The target was the Tir chaperone protein (CesT) from Yersinia ruckeri.

Target sequence: MEQDLQKFHTAITELLIIMGFEAPDLDRNQTVITLTIDDFFQIDCCAIDQESWVVSANLGPVERYSLPKLQSYLRKNSPTDYIWQPTFSIDETNRLLYWLRLPLNGIEMPMLLSIITAFISDVNEQATIENIFNLSSDGVARLL

Starting minibinder: QRERKIYASYTYPAELPPEMSEEQKEKARERAAKAAAAGLGKGPDTLWVREEAPNEEARARFFALVDLSPEERERAAAQL

Computed backbone of the complex, before any changes:
């Protein structure tokens, strides 16, 4: 992980500027940036290796979902014609996770912006349907 | 209508990298102390920083993209 975070930092910095931030003072070892949207939900942007990163959202503990509901999320994992299709999974802490792995090379910024805004729109919809509130109004971020 | 908000948060280890200069370490510790005083710290081994996006026009354009249909979003993103 260490060493070559430059591609990740360049991509995330450009996205942050588009979102309305000034260029951040990222530590050279920074591997995670968390976005808090509307004091409602969080998106984690995580460097995975020198080739890829992941955007993800925690949709809460699986105990809050009925079995038919969880099955419906698994059905949404069925292949589609959209190459950037995110995945629903249950993580090792038993939480419903919605995530997408992205390459650090080969995606131009307009395409990456379209992918990221679509991902945020998806999470907003899912969090609304499930009535999930992950943050207080003071903006304290929750770790996944 | 509603005010749209976006914050960016990032963490780094409680023990700062040895290659940082002492000046850089002092600034990082000051940032962490401010965050902890504001209730934003997340335990002994994690320093947590949170910044709000100040540019209202950029935020509004970004959220307008979030709210578009998939096809419209792809075209509109090319214009930013």
């Amino acid at each position: 992980m260490e060493q070559d975070l430059q591609k990740f930092h360049t991509a995330i910095t450009e996205l942050l500027i588009i979102m309305g931030f000034e260029a951040p003072d990222l530590d050279r070892n920074q591997t995670v940036i968390t976005l808090t949207i509307d004091d409602f939900f969080q998106i984690d942007c995580c460097a995975i290796d020198q080739e890829s990163w992941v955007v993800s959202a925690n949709l809460g503990p699986v105990e809050r979902y009925s079995l038919p509901k969880l099955q419906s999320y698994l059905r949404k994992n069925s292949p589609t014609d959209y190459i950037w299709q995110p995945t629903f999974s249950i993580d090792e802490t038993n939480r419903l996770l919605y995530w997408l792995r992205l390459p650090l090379n080969g995606i131009e910024m307009p395409m990456l912006l379209s992918i990221i805004t679509a991902f945020i729109s998806d999470v907003n919809e899912q969090a609304t349907i499930e009535n999930i509130f992950n943050l207080s109004s003071d903006g304290v971020a929750r770790l996944l | 209508q509603r005010e749209r908000k976006i914050y960016a948060s990032y963490t780094y280890p409680a023990e700062l990298p040895p290659e940082m200069s002492e000046e850089q370490k002092e600034k990082a510790r000051e940032r962490a102390a401010k965050a902890a005083a504001a209730g934003l710290g997340k335990g002994p081994d994690t320093l947590w920083v949170r910044e709000e996006a100040p540019n209202e026009e950029a935020r509004a354009r970004f959220f307008a993209l979030v709210d578009l249909s998939p096809e419209e979003r792809e075209r509109a993103a090319a214009q930013l």

All structures and binding outcomes here were computed, not measured.

The first design put tryptophan in place of the binder's Arg2, methionine in place of Glu19, proline in place of Arg31 and aspartate in place of Asn55. The prediction classed it as roughly affinity-neutral. Position 19 gave up its salt bridge with target Arg28 and, in a shifted pose, settled against target Val54 and Trp99. The hydrophobic gain may have offset the lost charge pair. The starting binder remained the current lead.

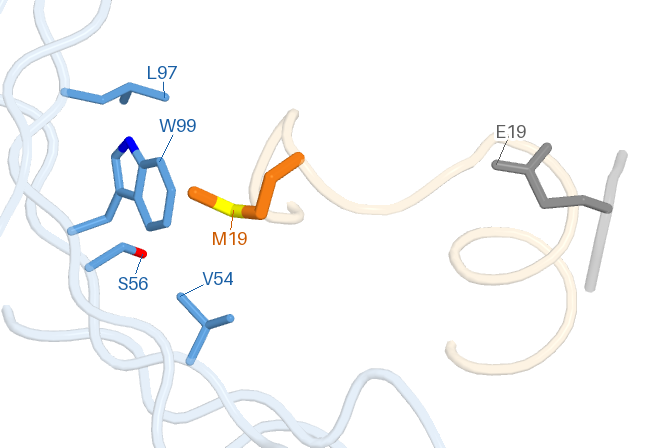
Methionine (orange) in place of Glu19 (gray), with target Val54 and Trp99 (blue) and the old binder overlaid on the new pose. Here and below, any dashes link polar atoms that lie close in one sampled model; the text follows the consensus of the predictions, so the two can differ.

A variant with lysine in place of Thr11 and isoleucine in place of Ala77 was predicted to engage the target more strongly than the current lead did. Position 11 kept its backbone hydrogen bond to target Gln30. Where alanine had touched target Leu113 and Ser114, isoleucine also reached Pro110, so fuller coverage of that helix seemed the likelier cause. Both edits were carried forward.

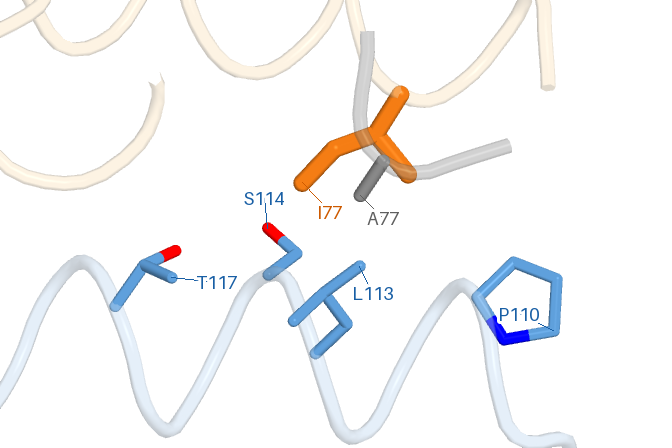
Isoleucine in place of Ala77, with target Pro110, Leu113 and Ser114.

For leucine in place of Ile6 and proline in place of Leu65, predicted affinity showed a steep decline from the current lead. Position 6 still met target Met19 and Phe21 but exchanged Ile37 for Leu35, and position 65 lost target Leu113. Proline lacks the backbone hydrogen bond donor that helices rely on, so it may also have distorted the binder's second helix.

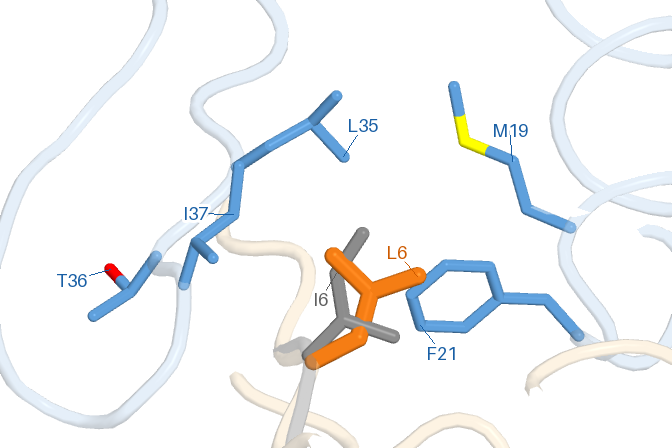
Leucine in place of Ile6, with target Met19, Phe21, Leu35 and Ile37.

With glutamine in place of Glu51 and methionine in place of Val66, modelled binding fell. Glutamine added a hydrogen bond to the backbone of target Glu22. But position 66 lost its packing and hydrogen bond with target Ser121, and binder Arg73 lost its bond to the same serine. Compact valine perhaps fitted this helix better.

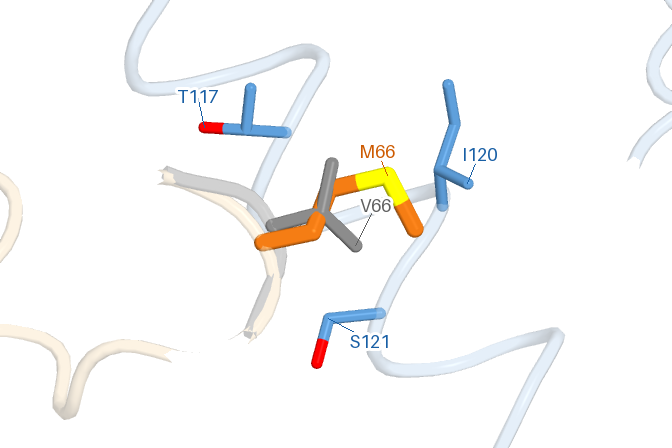
Methionine in place of Val66, with target Thr117, Ile120 and Ser121.

Serine in place of Lys5 and leucine in place of Arg59 gave a binder expected to be about on par with the current lead, which stayed unchanged. Serine gave up the salt bridge to target Asp39 but preserved the backbone bonds to Asp38, suggesting that the bridge was dispensable. Position 59 only grazed the target either way.

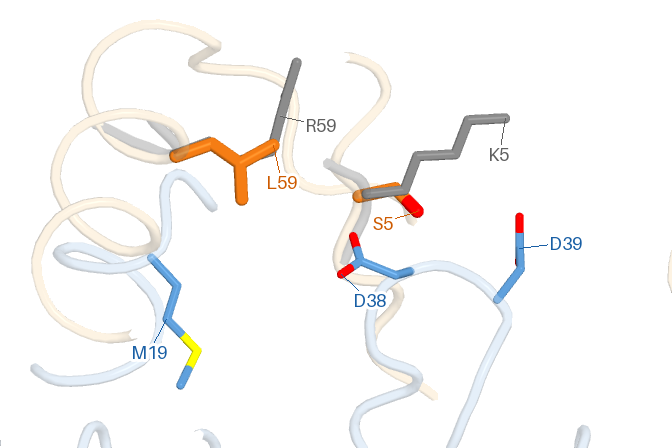
Serine in place of Lys5 and leucine in place of Arg59, with target Met19, Asp38 and Asp39.

Next came glutamine in place of Tyr7, threonine in place of Lys11, arginine in place of Lys27 and lysine in place of Arg31. Their computed effect on binding was favorable. Glutamine shed tyrosine's packing against target Thr36 but kept the backbone pairing. Positions 27 and 31 both released target Glu22, and Arg27 formed a salt bridge with target Asp25, while binder Tyr12 gained contact with target Asp27. A better hold on this acidic loop may have helped, though no single edit could be credited. All four were kept.

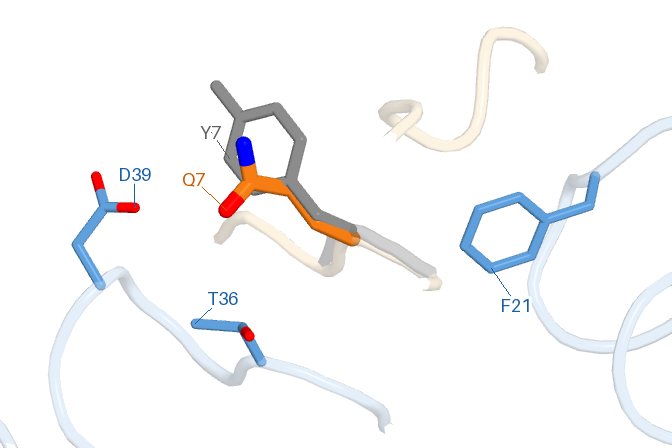
Glutamine in place of Tyr7, with target Phe21, Thr36 and Asp39.

A design with arginine in place of Glu19, leucine in place of both Met20 and Ala58, and glutamate in place of Arg73 was predicted to be strongly affinity-reducing. It could not be placed reliably on the target, so its contacts were unknown. The charge reversals were plausible suspects, since Glu19 had paired with target Arg28, and Arg73 had lain against target Thr117 and Ala118 while bonding to Ser121.

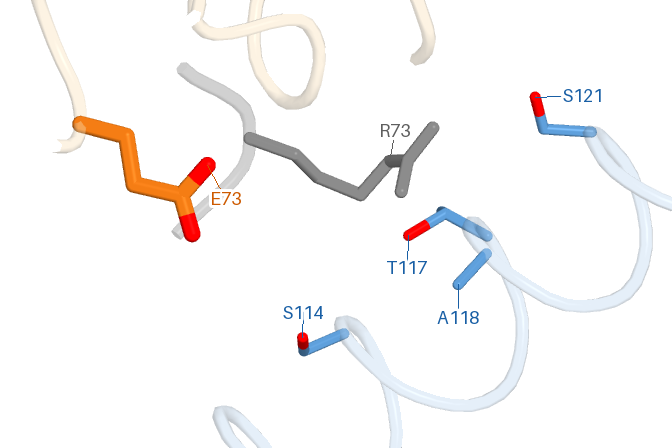
Glutamate in place of Arg73, overlaid on the earlier pose, with target Thr117, Ala118 and Ser121.

The variant with asparagine in place of Arg2, phenylalanine in place of Ala8, aspartate in place of Glu19 and histidine in place of Arg27 was modelled as engaging the target less strongly than the current lead. Phenylalanine reached beyond target Phe21 to Leu16, Pro24 and Ile33. However, removing the arginines cost salt bridges with target Asp38 and Asp25, although histidine still hydrogen-bonded to the latter. Those losses may have outweighed the extra packing.

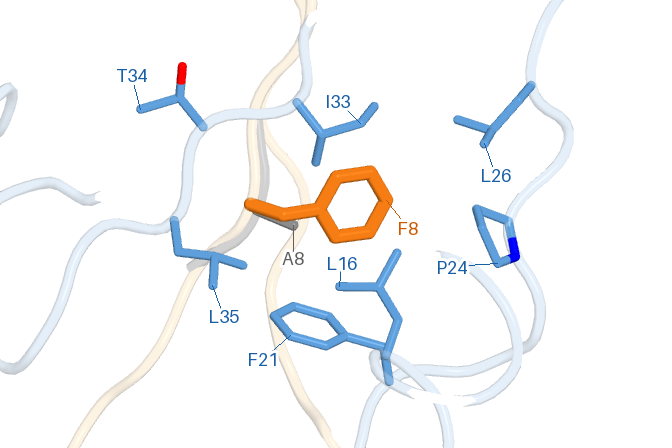
Phenylalanine in place of Ala8, with target Leu16, Phe21, Pro24 and Ile33.

For methionine in place of Gln7, glutamine in place of Thr11, threonine in place of Lys42 and valine in place of Phe62, computed affinity declined from the current lead. The ring of Phe62 had spanned target Met19, Leu113, Thr117 and Ile120, whereas valine touched only Ile18 and Met19, probably leaving this largely hydrophobic patch underfilled. Position 11 also lost its bond to target Gln30.

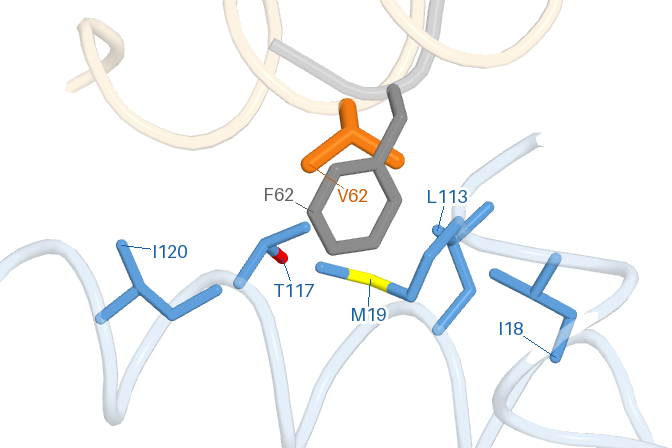
Valine in place of Phe62, with target Met19, Leu113, Thr117 and Ile120.

With valine in place of Gln7, leucine in place of Thr11, tyrosine in place of Arg50 and isoleucine in place of Leu65, predicted binding dropped. The backbone bonds at positions 7 and 11 survived. But position 50 lost its hydrogen bond to target Thr36, position 65 no longer reached target Leu113, and binder Tyr12 let go of the acidic loop. Any of these could have contributed.

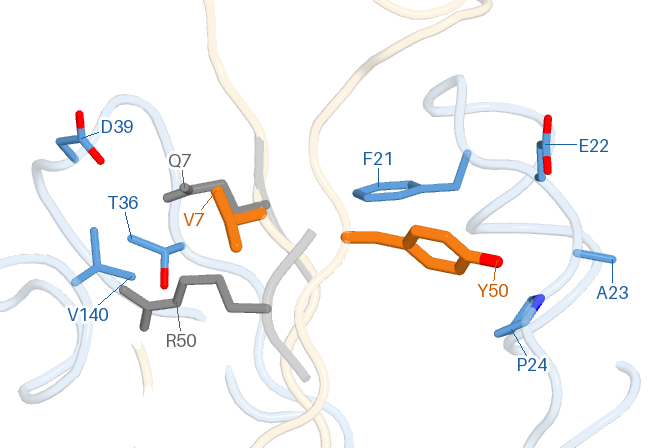
Valine in place of Gln7 and tyrosine in place of Arg50, with target Phe21, Thr36 and Asp39.

Aspartate in place of both Glu19 and Asn55, arginine in place of Gln24 and glutamate in place of Pro44 gave a binder expected to be looser than the current lead. Arg24 gained a salt bridge with target Asp25, but binder Arg27 lost its own, so one bridge merely replaced another. Meanwhile the shorter Asp19 scarcely reached target Arg28, which may explain the net loss.

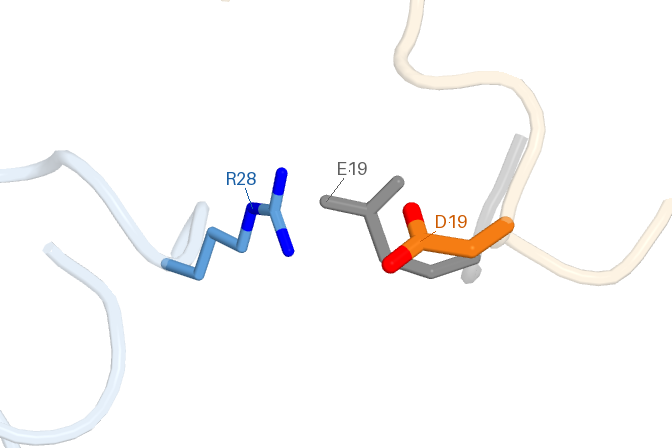
Aspartate in place of Glu19, with target Arg28.

The modelled effect of tyrosine in place of Gln7 and arginine in place of Lys25 on binding was detrimental. Tyrosine again rested against target Thr36, while binder Arg50 switched from that threonine to target Asp39. Position 25 made no lasting contact either way, which pointed toward glutamine as the preferred residue at 7, though the contacts did not clearly explain why.

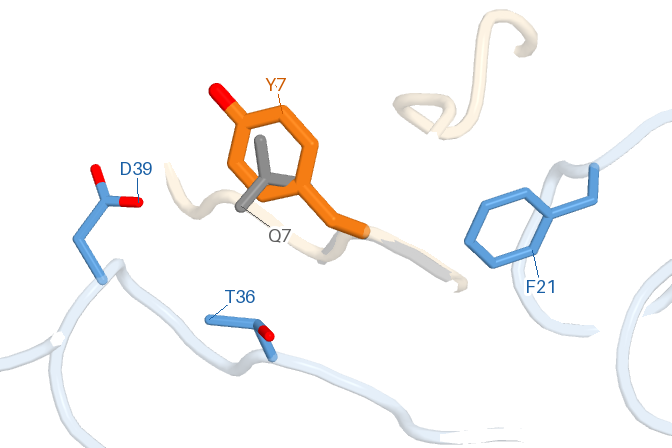
Tyrosine in place of Gln7, with target Phe21, Thr36 and Asp39.

Another design combined serine in place of Thr11, lysine in place of Arg27, methionine in place of Ala58 and tyrosine in place of Phe62. The prediction classed it as sharply affinity-reducing. Serine added a hydrogen bond to target Gln30, methionine reached target Ile17 and Ile18, and tyrosine bonded to target Thr117. Against that, position 27 lost its bridge to target Asp25, and binder Leu65 lost target Leu113. Burying a hydroxyl among hydrophobic residues may also have cost more than its hydrogen bond repaid.

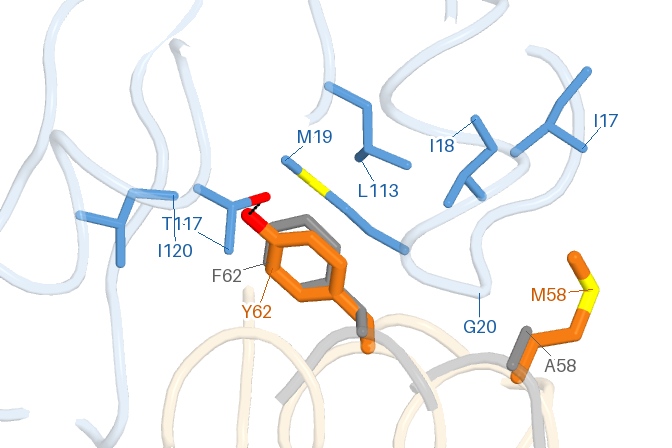
Tyrosine in place of Phe62 and methionine in place of Ala58, with target Ile17, Ile18, Met19 and Thr117.

The variant with lysine in place of Arg27, tyrosine in place of Leu40, methionine in place of Phe62 and valine in place of Leu65 was predicted to engage the target far less strongly than the current lead. No dependable model of the complex emerged. Phe62 and Leu65 had both covered target Leu113 and Thr117, so changing them together may have undermined that hydrophobic anchor.

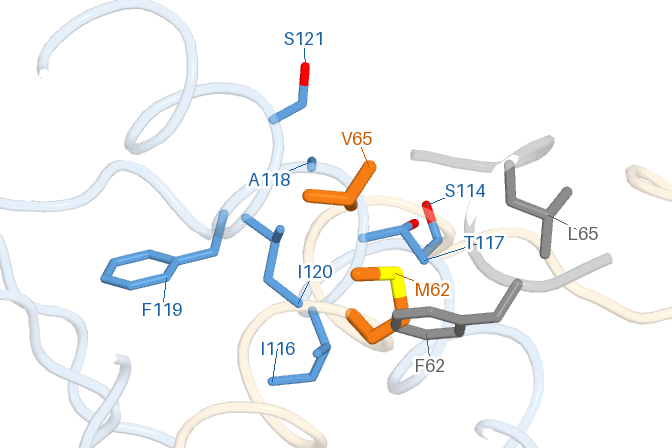
Methionine in place of Phe62 and valine in place of Leu65, overlaid on the earlier pose, with target Thr117 and Ile120.

For isoleucine in place of Ala28 and phenylalanine in place of Trp48, computed affinity improved over the current lead. Alanine had made no lasting contact from the binder's first helix, but isoleucine reached target Asp25, and binder Tyr10 gained target Ile33. The added packing probably helped, although position 48, which stayed off the target, could have acted through the fold. Both edits were kept.

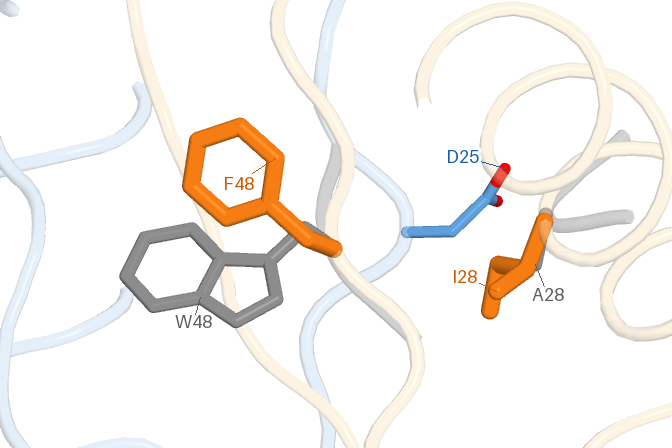
Isoleucine in place of Ala28 and phenylalanine in place of Trp48, with target Asp25.

With leucine in place of Tyr10 and glutamine in place of Asn55, predicted binding fell steeply. Leucine kept target Leu26 and picked up Gln30, but lost Pro24 and Ile33, which the broader ring had covered. Glutamine still touched target Gly20 but no longer paired with its backbone. Either loss could have mattered.

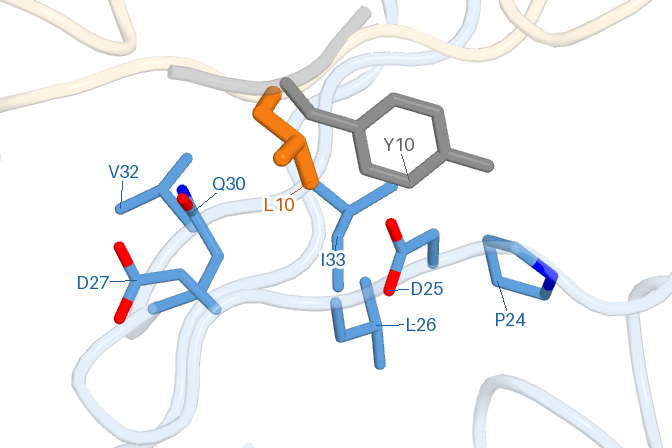
Leucine in place of Tyr10, with target Pro24, Leu26, Gln30 and Ile33.

The best design overall therefore carried Gln7, Arg27, Ile28, Lys31, Phe48 and Ile77, with position 11 back at threonine. It was predicted to bind far better than the starting binder, through a confidently modelled interface.

Final sequence: QRERKIQASYTYPAELPPEMSEEQKERIREKAAKAAAAGLGKGPDTLFVREEAPNEEARARFFALVDLSPEERERAIAQL

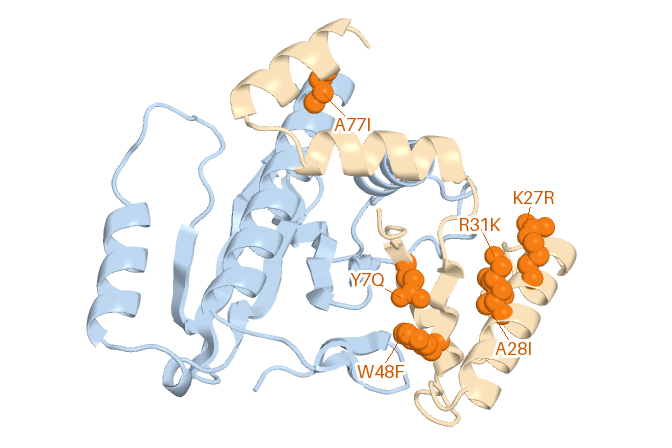
The final complex, with the target pale blue, the binder pale orange and side chains that differ from the start as orange spheres.

So what did this target want? The predictions favored a binder whose backbone at positions 5, 7 and 9 paired with target Asp38, Thr36 and Thr34, with glutamine at 7, a broad aromatic ring at 10 and a backbone bond from 55 to target Gly20. Against the target helix running from Pro110 to Ser121, they favored closely fitted hydrophobic side chains: phenylalanine at 62, leucine at 65, valine at 66 and isoleucine at 77. Along the target's charged loop, they favored arginine at 27 and isoleucine at 28 beside Asp25, and glutamate at 19 facing Arg28.

Because edits came in groups, these preferences remained inferences. The predictions disfavored designs that put proline in the second helix, reversed the charges at 19 and 73, or replaced binder Phe62 or Leu65, and extra contacts elsewhere did not rescue designs that disturbed those hydrophobic anchors.